# Shaping a minibinder against peptidyl-tRNA hydrolase

Target, peptidyl-tRNA hydrolase: MKQVICMRHDLKMRRGKQIAQGAHASMAFLSDRLREKGAISLDDFSEVERTWLSAAFAKVCCRIDSEDELMEIHDKAVAAGLEVHLITDSGRTEFHGQPTRTCLAIGPDLAEKIDEITGHLQLL

Starting binder, 79 residues: SEVILLAADLAAYLLLAALNNGNGRFDERAADDRFRQFERALGDDDRDLARRFRRAFEQAKRDLRQGELSEAFLDFFIS

Structure prediction before any mutation:
Amino acid sequence: MKQVICMRHDLKMRRGKQIAQGAHASMAFLSDRLREKGAISLDDFSEVERTWLSAAFAKVCCRIDSEDELMEIHDKAVAAGLEVHLITDSGRTEFHGQPTRTCLAIGPDLAEKIDEITGHLQLL
Amino acid sequence: SEVILLAADLAAYLLLAALNNGNGRFDERAADDRFRQFERALGDDDRDLARRFRRAFEQAKRDLRQGELSEAFLDFFIS
Repeated sequence: MKQVICMRHDLKMRRGKQIAQGAHASMAFLSDRLREKGAISLDDFSEVERTWLSAAFAKVCCRIDSEDELMEIHDKAVAAGLEVHLITDSGRTEFHGQPTRTCLAIGPDLAEKIDEITGHLQLL
Repeated sequence: SEVILLAADLAAYLLLAALNNGNGRFDERAADDRFRQFERALGDDDRDLARRFRRAFEQAKRDLRQGELSEAFLDFFIS
């Protein structure tokens, strides 16, 4: 099992912002379900997700160099039926007030499924 | 990317602890150990950043002790 974070390196985000965006992306599959239902249990997750949550949270971070590249990865992951969470920063602290797509997370899921989509990307 | 991955690990652990808090205890020692790993990976180059992360982490622990879900850790990075 693994989760993959795809992070836009071209945006040159300040270090703290980049860290926060990555953490938000990684957590979105948990936090979005909590927000939608008001409460959740481990029974609300698939078997692969529960296995990942009960282990060491295996993950990698890959480099993306444009919005077009990020959205291509997003669209492929969605088409493959994978859990995908795209982060759009509001632009309040960076990006001149413009909402900006900064990163996404794929999974947790089987590594083989995710590798078909992200295996060519450079690690960040 | 080690620091990004460790931040995500800490966030996952804290959220998982929040999900379990209604059924049991929050293991603060394990949370502290994860924060120390993250803090070491962050390094000494930006003490102001480290203080902001620690403040968010300590708030998250306070909220978990009260049985509340904490998003303060994540909200800190938006500002």

The site centers on a target helix carrying Arg15, Ile19 and Met27, with Phe57 in a nearby loop and Lys59 on a strand. Binder helix 1 lies along this surface, supported by three other helices. Nothing here has been assayed: every structure and effect on binding is a computed prediction. Each variant is built from and compared with the working design, the best so far.

## Helix 1 and its neighbors

I4F, Y13W and L19I leave the binder's predicted hold far looser. In the working design, Ile4 rests against target Gln18 and Ile19, Tyr13 grazes target Phe57, and Leu19 meets target Ile40. The variant has no reliable placement, so contacts cannot explain the loss.

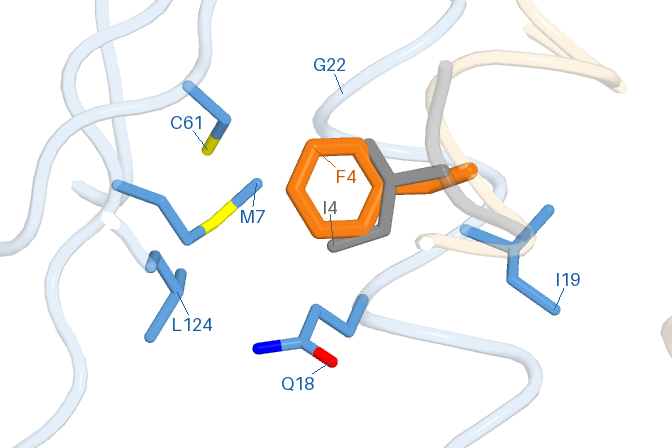
I4F near target Gln18, Ile19 and Cys61, with the old side chain gray, the new orange and the target blue. Each close-up shows one of several predicted models, with close polar atoms joined by dashes; the text follows the consensus of the predictions, so the two can differ.

For predicted binding, A8L, F38Y and L42Q are very harmful. Originally, binder Ala8 touches target Lys59, Phe38 touches target Ile19, and the Leu42 backbone hydrogen-bonds to target Arg15. No dependable complex emerges, leaving crowding at position 8 only a guess.

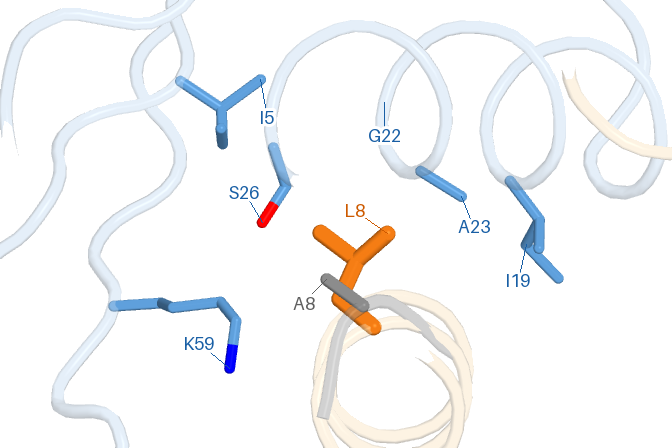
A8L among target Ile19, Ala23 and Lys59.

With I4Y, L15I and L19Y, the binder is expected to fall far short of the working design. All three replace aliphatic contact residues, including Leu15 against target Met27 and Leu30. The tyrosines may be too bulky, but their placement is uncertain.

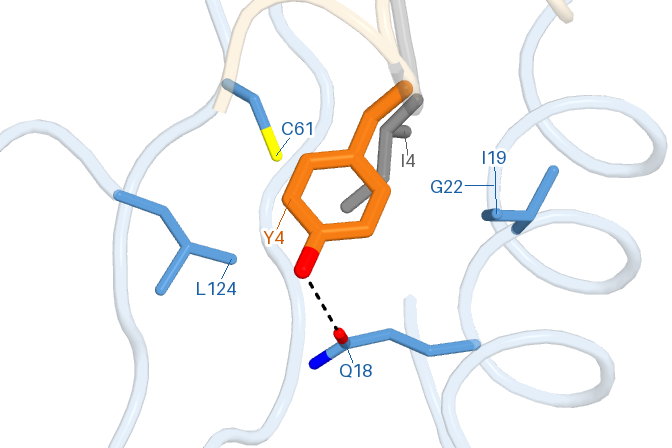
I4Y beside target Gln18, Ile19 and Gly22.

Carrying S1V, A8Y and L16V, the binder is predicted to be much weaker. Its original Ser1 hydrogen-bonds to the target Leu124 backbone, and Leu16 leans on target Phe57. Binder Ala8 is again enlarged, though without a trustworthy structure the cause stays open.

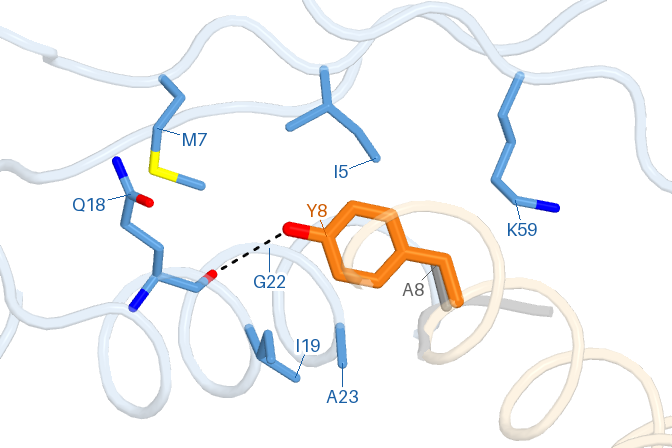
A8Y near target Ile5, Gly22 and Lys59.

## Around target Arg15 to His24

When F77M and I78Y are modeled, the complex is about as stable as before. Binder Met77 keeps the contact with target Ala20, while Tyr78 loses target His24. A new salt bridge from binder Asp46 to target Arg15 may compensate. Neither mutation is kept.

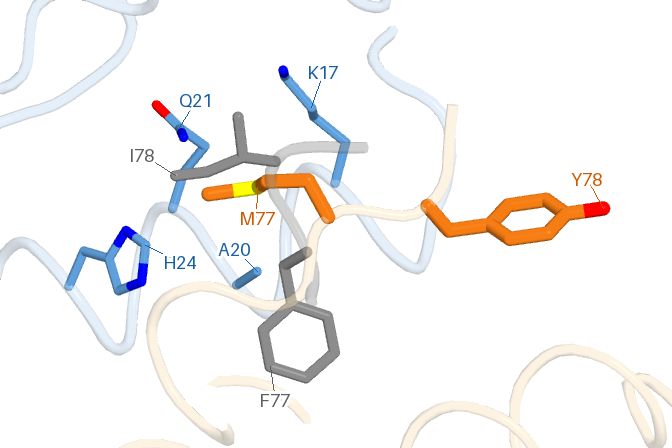
I78Y and F77M near target Ala20 and His24, with the old binder overlaid on the new pose.

With S1A, L42R and D75G, predicted association is strongly disfavored. Binder Ser1 and Leu42 originally hydrogen-bond to the target, whereas Asp75 has no lasting partner. An arginine near target Arg15 could be repelled, but no reliable structure confirms this.

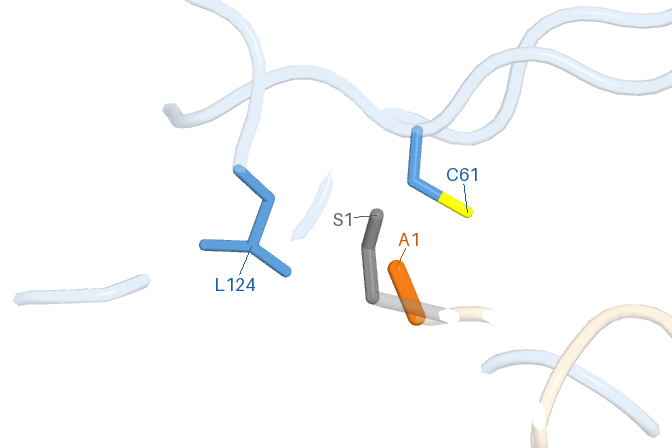
S1A beside target Cys61 and Leu124.

L42E and F53Y loosen the predicted hold. Binder Glu42 preserves the backbone hydrogen bond to target Arg15. Binder Phe53 sits against target Ile19, but tyrosine only skims it, suggesting that a hydroxyl suits this nonpolar patch poorly.

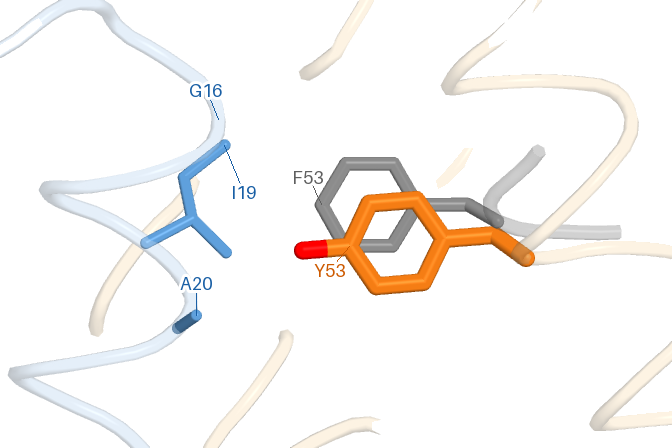
F53Y facing target Gly16, Ile19 and Ala20.

For predicted binding, L49F and I78A are highly beneficial. Binder Leu49 reaches only target Gly16, while phenylalanine also covers Ile19; a flat ring plausibly fits where glycine leaves the helix exposed. Binder Ala78 scarcely reaches target His24.

Elsewhere, binder Tyr13 gains target Phe57, Asp45 meets target Arg15, and Asp46 hydrogen-bonds to the target Gly16 backbone. The binder's Leu42 hydrogen bond and Phe53 packing disappear. Credit cannot be divided between the mutations, and both enter the working design.

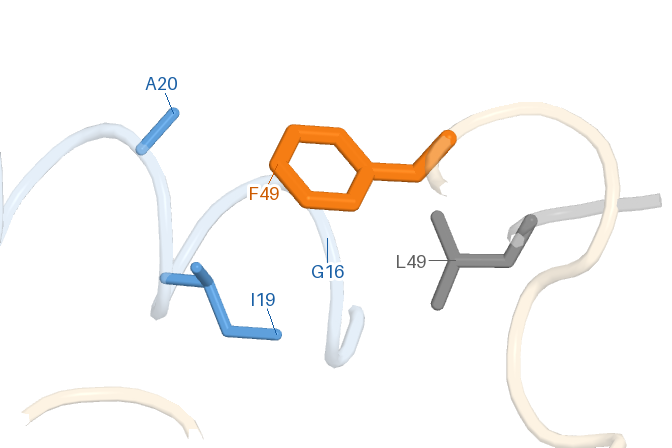
L49F facing target Gly16, Ile19 and Ala20.

## Around target Met27 and Phe57

With L16I and F77N, the binder is predicted to perform far below the new working design. Binder Ile16 retains target Leu53 and Phe57. Binder Phe77 spans target Ala20, Ala23, His24 and Met27, but the small, polar asparagine keeps only Met27, probably leaving nonpolar surface uncovered. Binder Tyr13 also loses target Phe57.

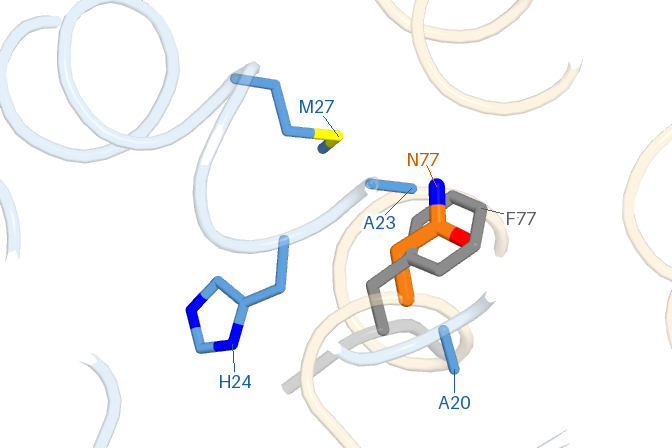
F77N near target Ala20, Ala23, His24 and Met27.

Carrying D9A, L74F and F77M, the binder is expected to be much weaker. Ala9 cannot form the salt bridge to target Lys59, Phe74 trades target Ser31 for Leu34, and Met77 loses target Ala20 and His24. The earlier tolerance of F77M casts suspicion on the missing bridge, although that background was different.

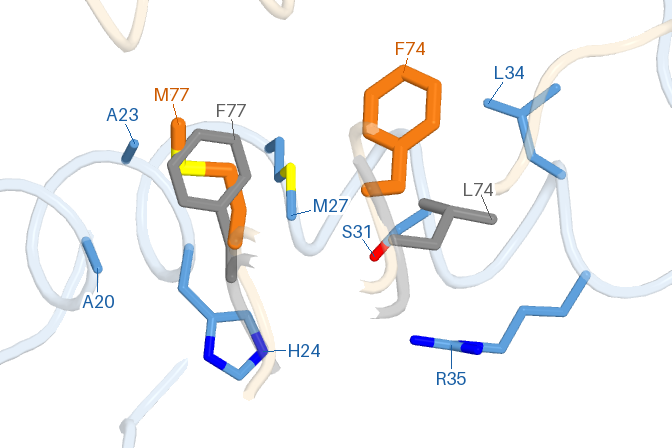
F77M and L74F along target Ala23, Met27 and Leu34.

When A12G, L15I and A78E are modeled, stability is essentially unaffected. Binder Gly12 gives up target Trp52 and Phe57, Ile15 retains target Met27 and Leu30, and Glu78 gains target His24 and a salt bridge to target Arg35. Gains and losses may cancel, and the working design stands.

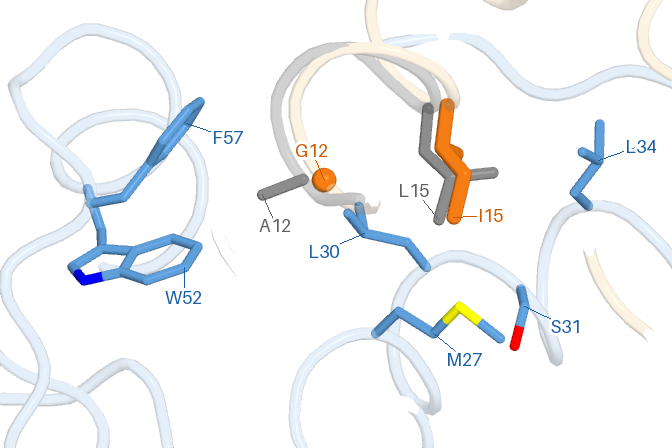
L15I and A12G near target Met27, Leu30, Trp52 and Phe57.

## Target Arg15 and the strand beside its helix

With R34Y and D46Y, computed association is strongly disfavored. Binder Tyr34 has less contact with target Phe57 than arginine does. Binder Tyr46 lies against target Arg15 instead of hydrogen-bonding to Gly16, and binder Asp45 loses its salt bridge to that arginine. This positive edge seems to prefer an acidic loop.

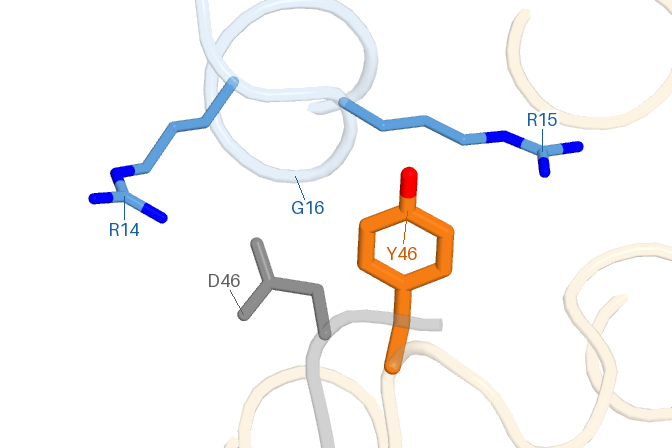
D46Y beside target Arg14, Arg15 and Gly16.

A8F, L42Q and L69F leave the predicted grip far looser. Binder Phe8 reaches beyond target Lys59 to Ile5, Ile19, Gly22 and Ala23, but binder Val3, Ile4 and Leu5 each lose packing. Binder Gln42 remains marginal, and Phe69 finds target Leu34. The ring at position 8 may wedge helix 1 out of place despite its added contacts.

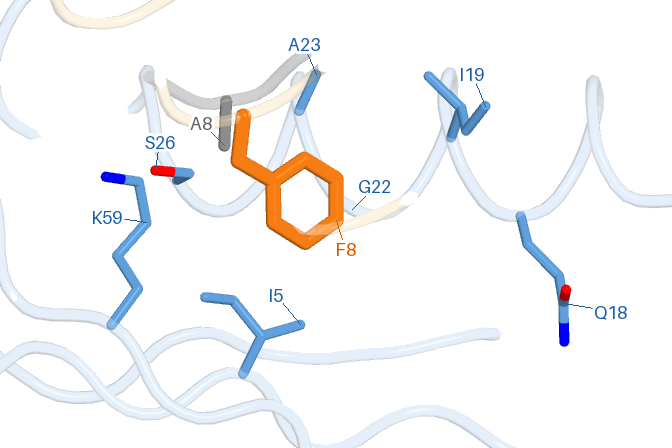
A8F among target Ile5, Ile19, Ala23 and Lys59.

V3A and I4E harm predicted binding. Binder Ala3 still touches target Ile19. Binder Glu4 gains a salt bridge to target Arg15 and a hydrogen bond to target Gln18, but loses Gly22. These polar bonds may not repay the cost of shielding a charge from water.

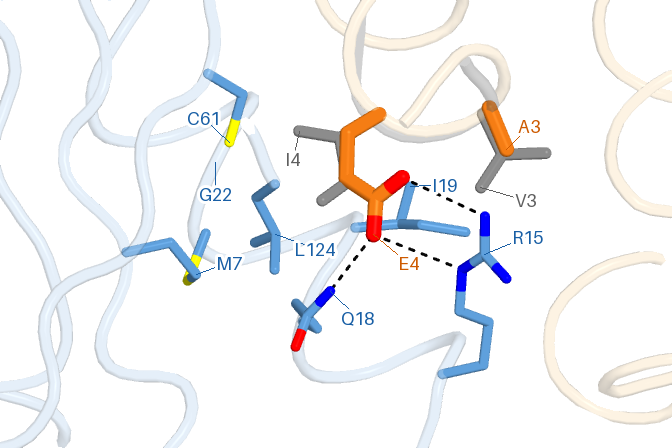
I4E and V3A near target Arg15, Gln18 and Ile19.

## Around target Leu30 and Ser31

With L5E, A12V and L19I, the binder is predicted to outperform the working design. Glu5 stays on target Lys59 and exchanges Val60 for Cys61, which binder Ile4 now also touches. Binder Val12 adds target Met27 and Leu30 to Trp52 and Phe57, and binder Ile19 extends from target Ile40 to Ser41 and Phe45. Branched side chains may fill this largely nonpolar surface better, though no mutation is isolated. All three carry forward.

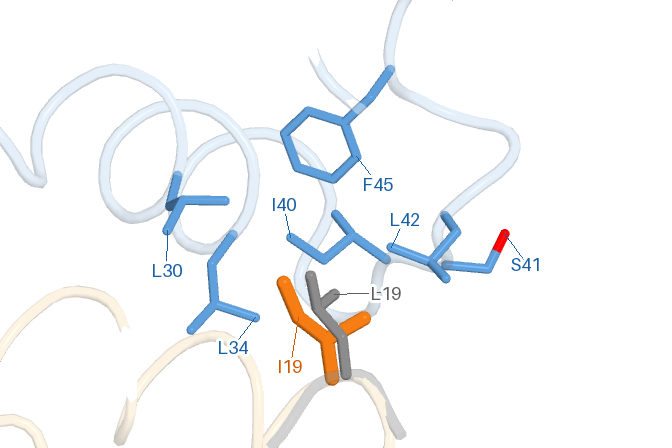
L19I beside target Ile40, Ser41 and Phe45.

Carrying V3A and L74F, the binder has about the same predicted strength, and neither is adopted. Ala3 keeps target Ile19, while Phe74 keeps target Ser31 but loses Met27. This tolerance suggests that their companion mutations drove the earlier losses.

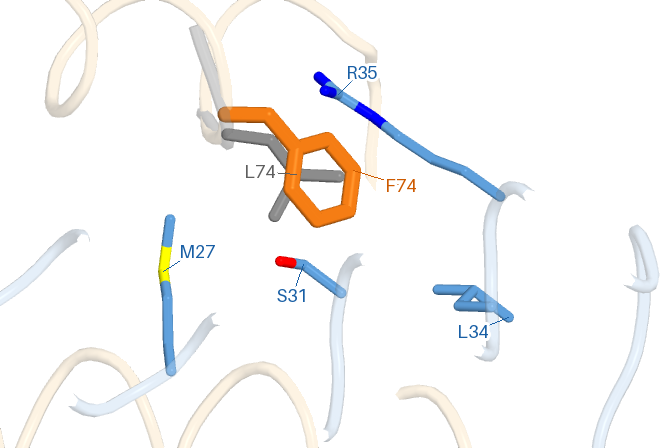
L74F near target Met27, Ser31 and Leu34.

When L15Y and F49A are modeled, the complex is destabilized. Binder Tyr15 keeps target Met27, Leu30 and Ser31. Binder Ala49 abandons target Ile19 and Ala20 and only brushes Gly16, while binder Asp46 loses its hydrogen bond. Binder Phe53 takes up some of the vacated surface, apparently without making up the difference.

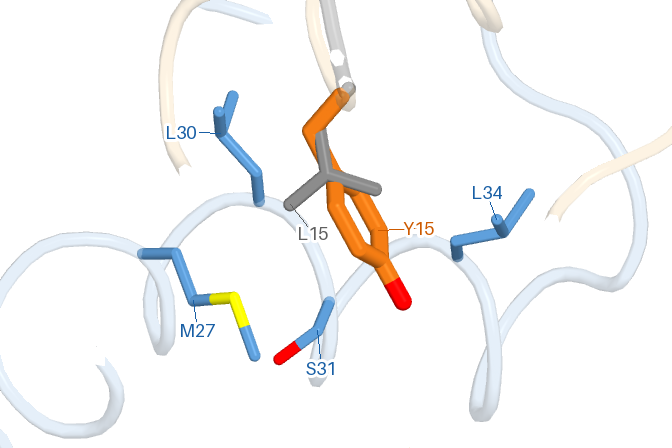
L15Y beside target Met27, Leu30 and Ser31.

## The whole interface

The best design overall carries L5E, A12V, L19I, L49F and I78A, and is predicted to bind far better than the start.

Final binder: SEVIELAADLAVYLLLAAINNGNGRFDERAADDRFRQFERALGDDDRDFARRFRRAFEQAKRDLRQGELSEAFLDFFAS

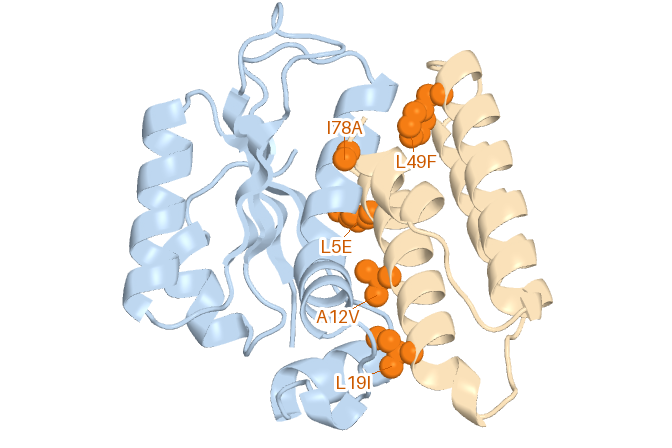
The final complex, with the target pale blue, the binder pale orange and side chains changed from the start as orange spheres.

The predictions favor a closely fitted, nonpolar face on binder helix 1: isoleucine at 4, a small alanine at 8, and aliphatic side chains at 12, 15, 16 and 19 against target Met27, Leu30, Phe57 and Ile40. They favor phenylalanines at binder 49 and 77, covering the target helix from Gly16 to Met27. Acidic binder residues surround this core, with Asp9 at target Lys59, Asp45 and Asp46 at target Arg15 and Gly16, and Glu71 and Asp75 at target Arg35.

Because mutations come in groups, each preference is an inference. With that caution, the predictions argue against bulk at binder position 8, rings or a negative charge at 4, tyrosine at 46 or 53, small replacements for Phe49 or Phe77, and removing the charge of Asp9.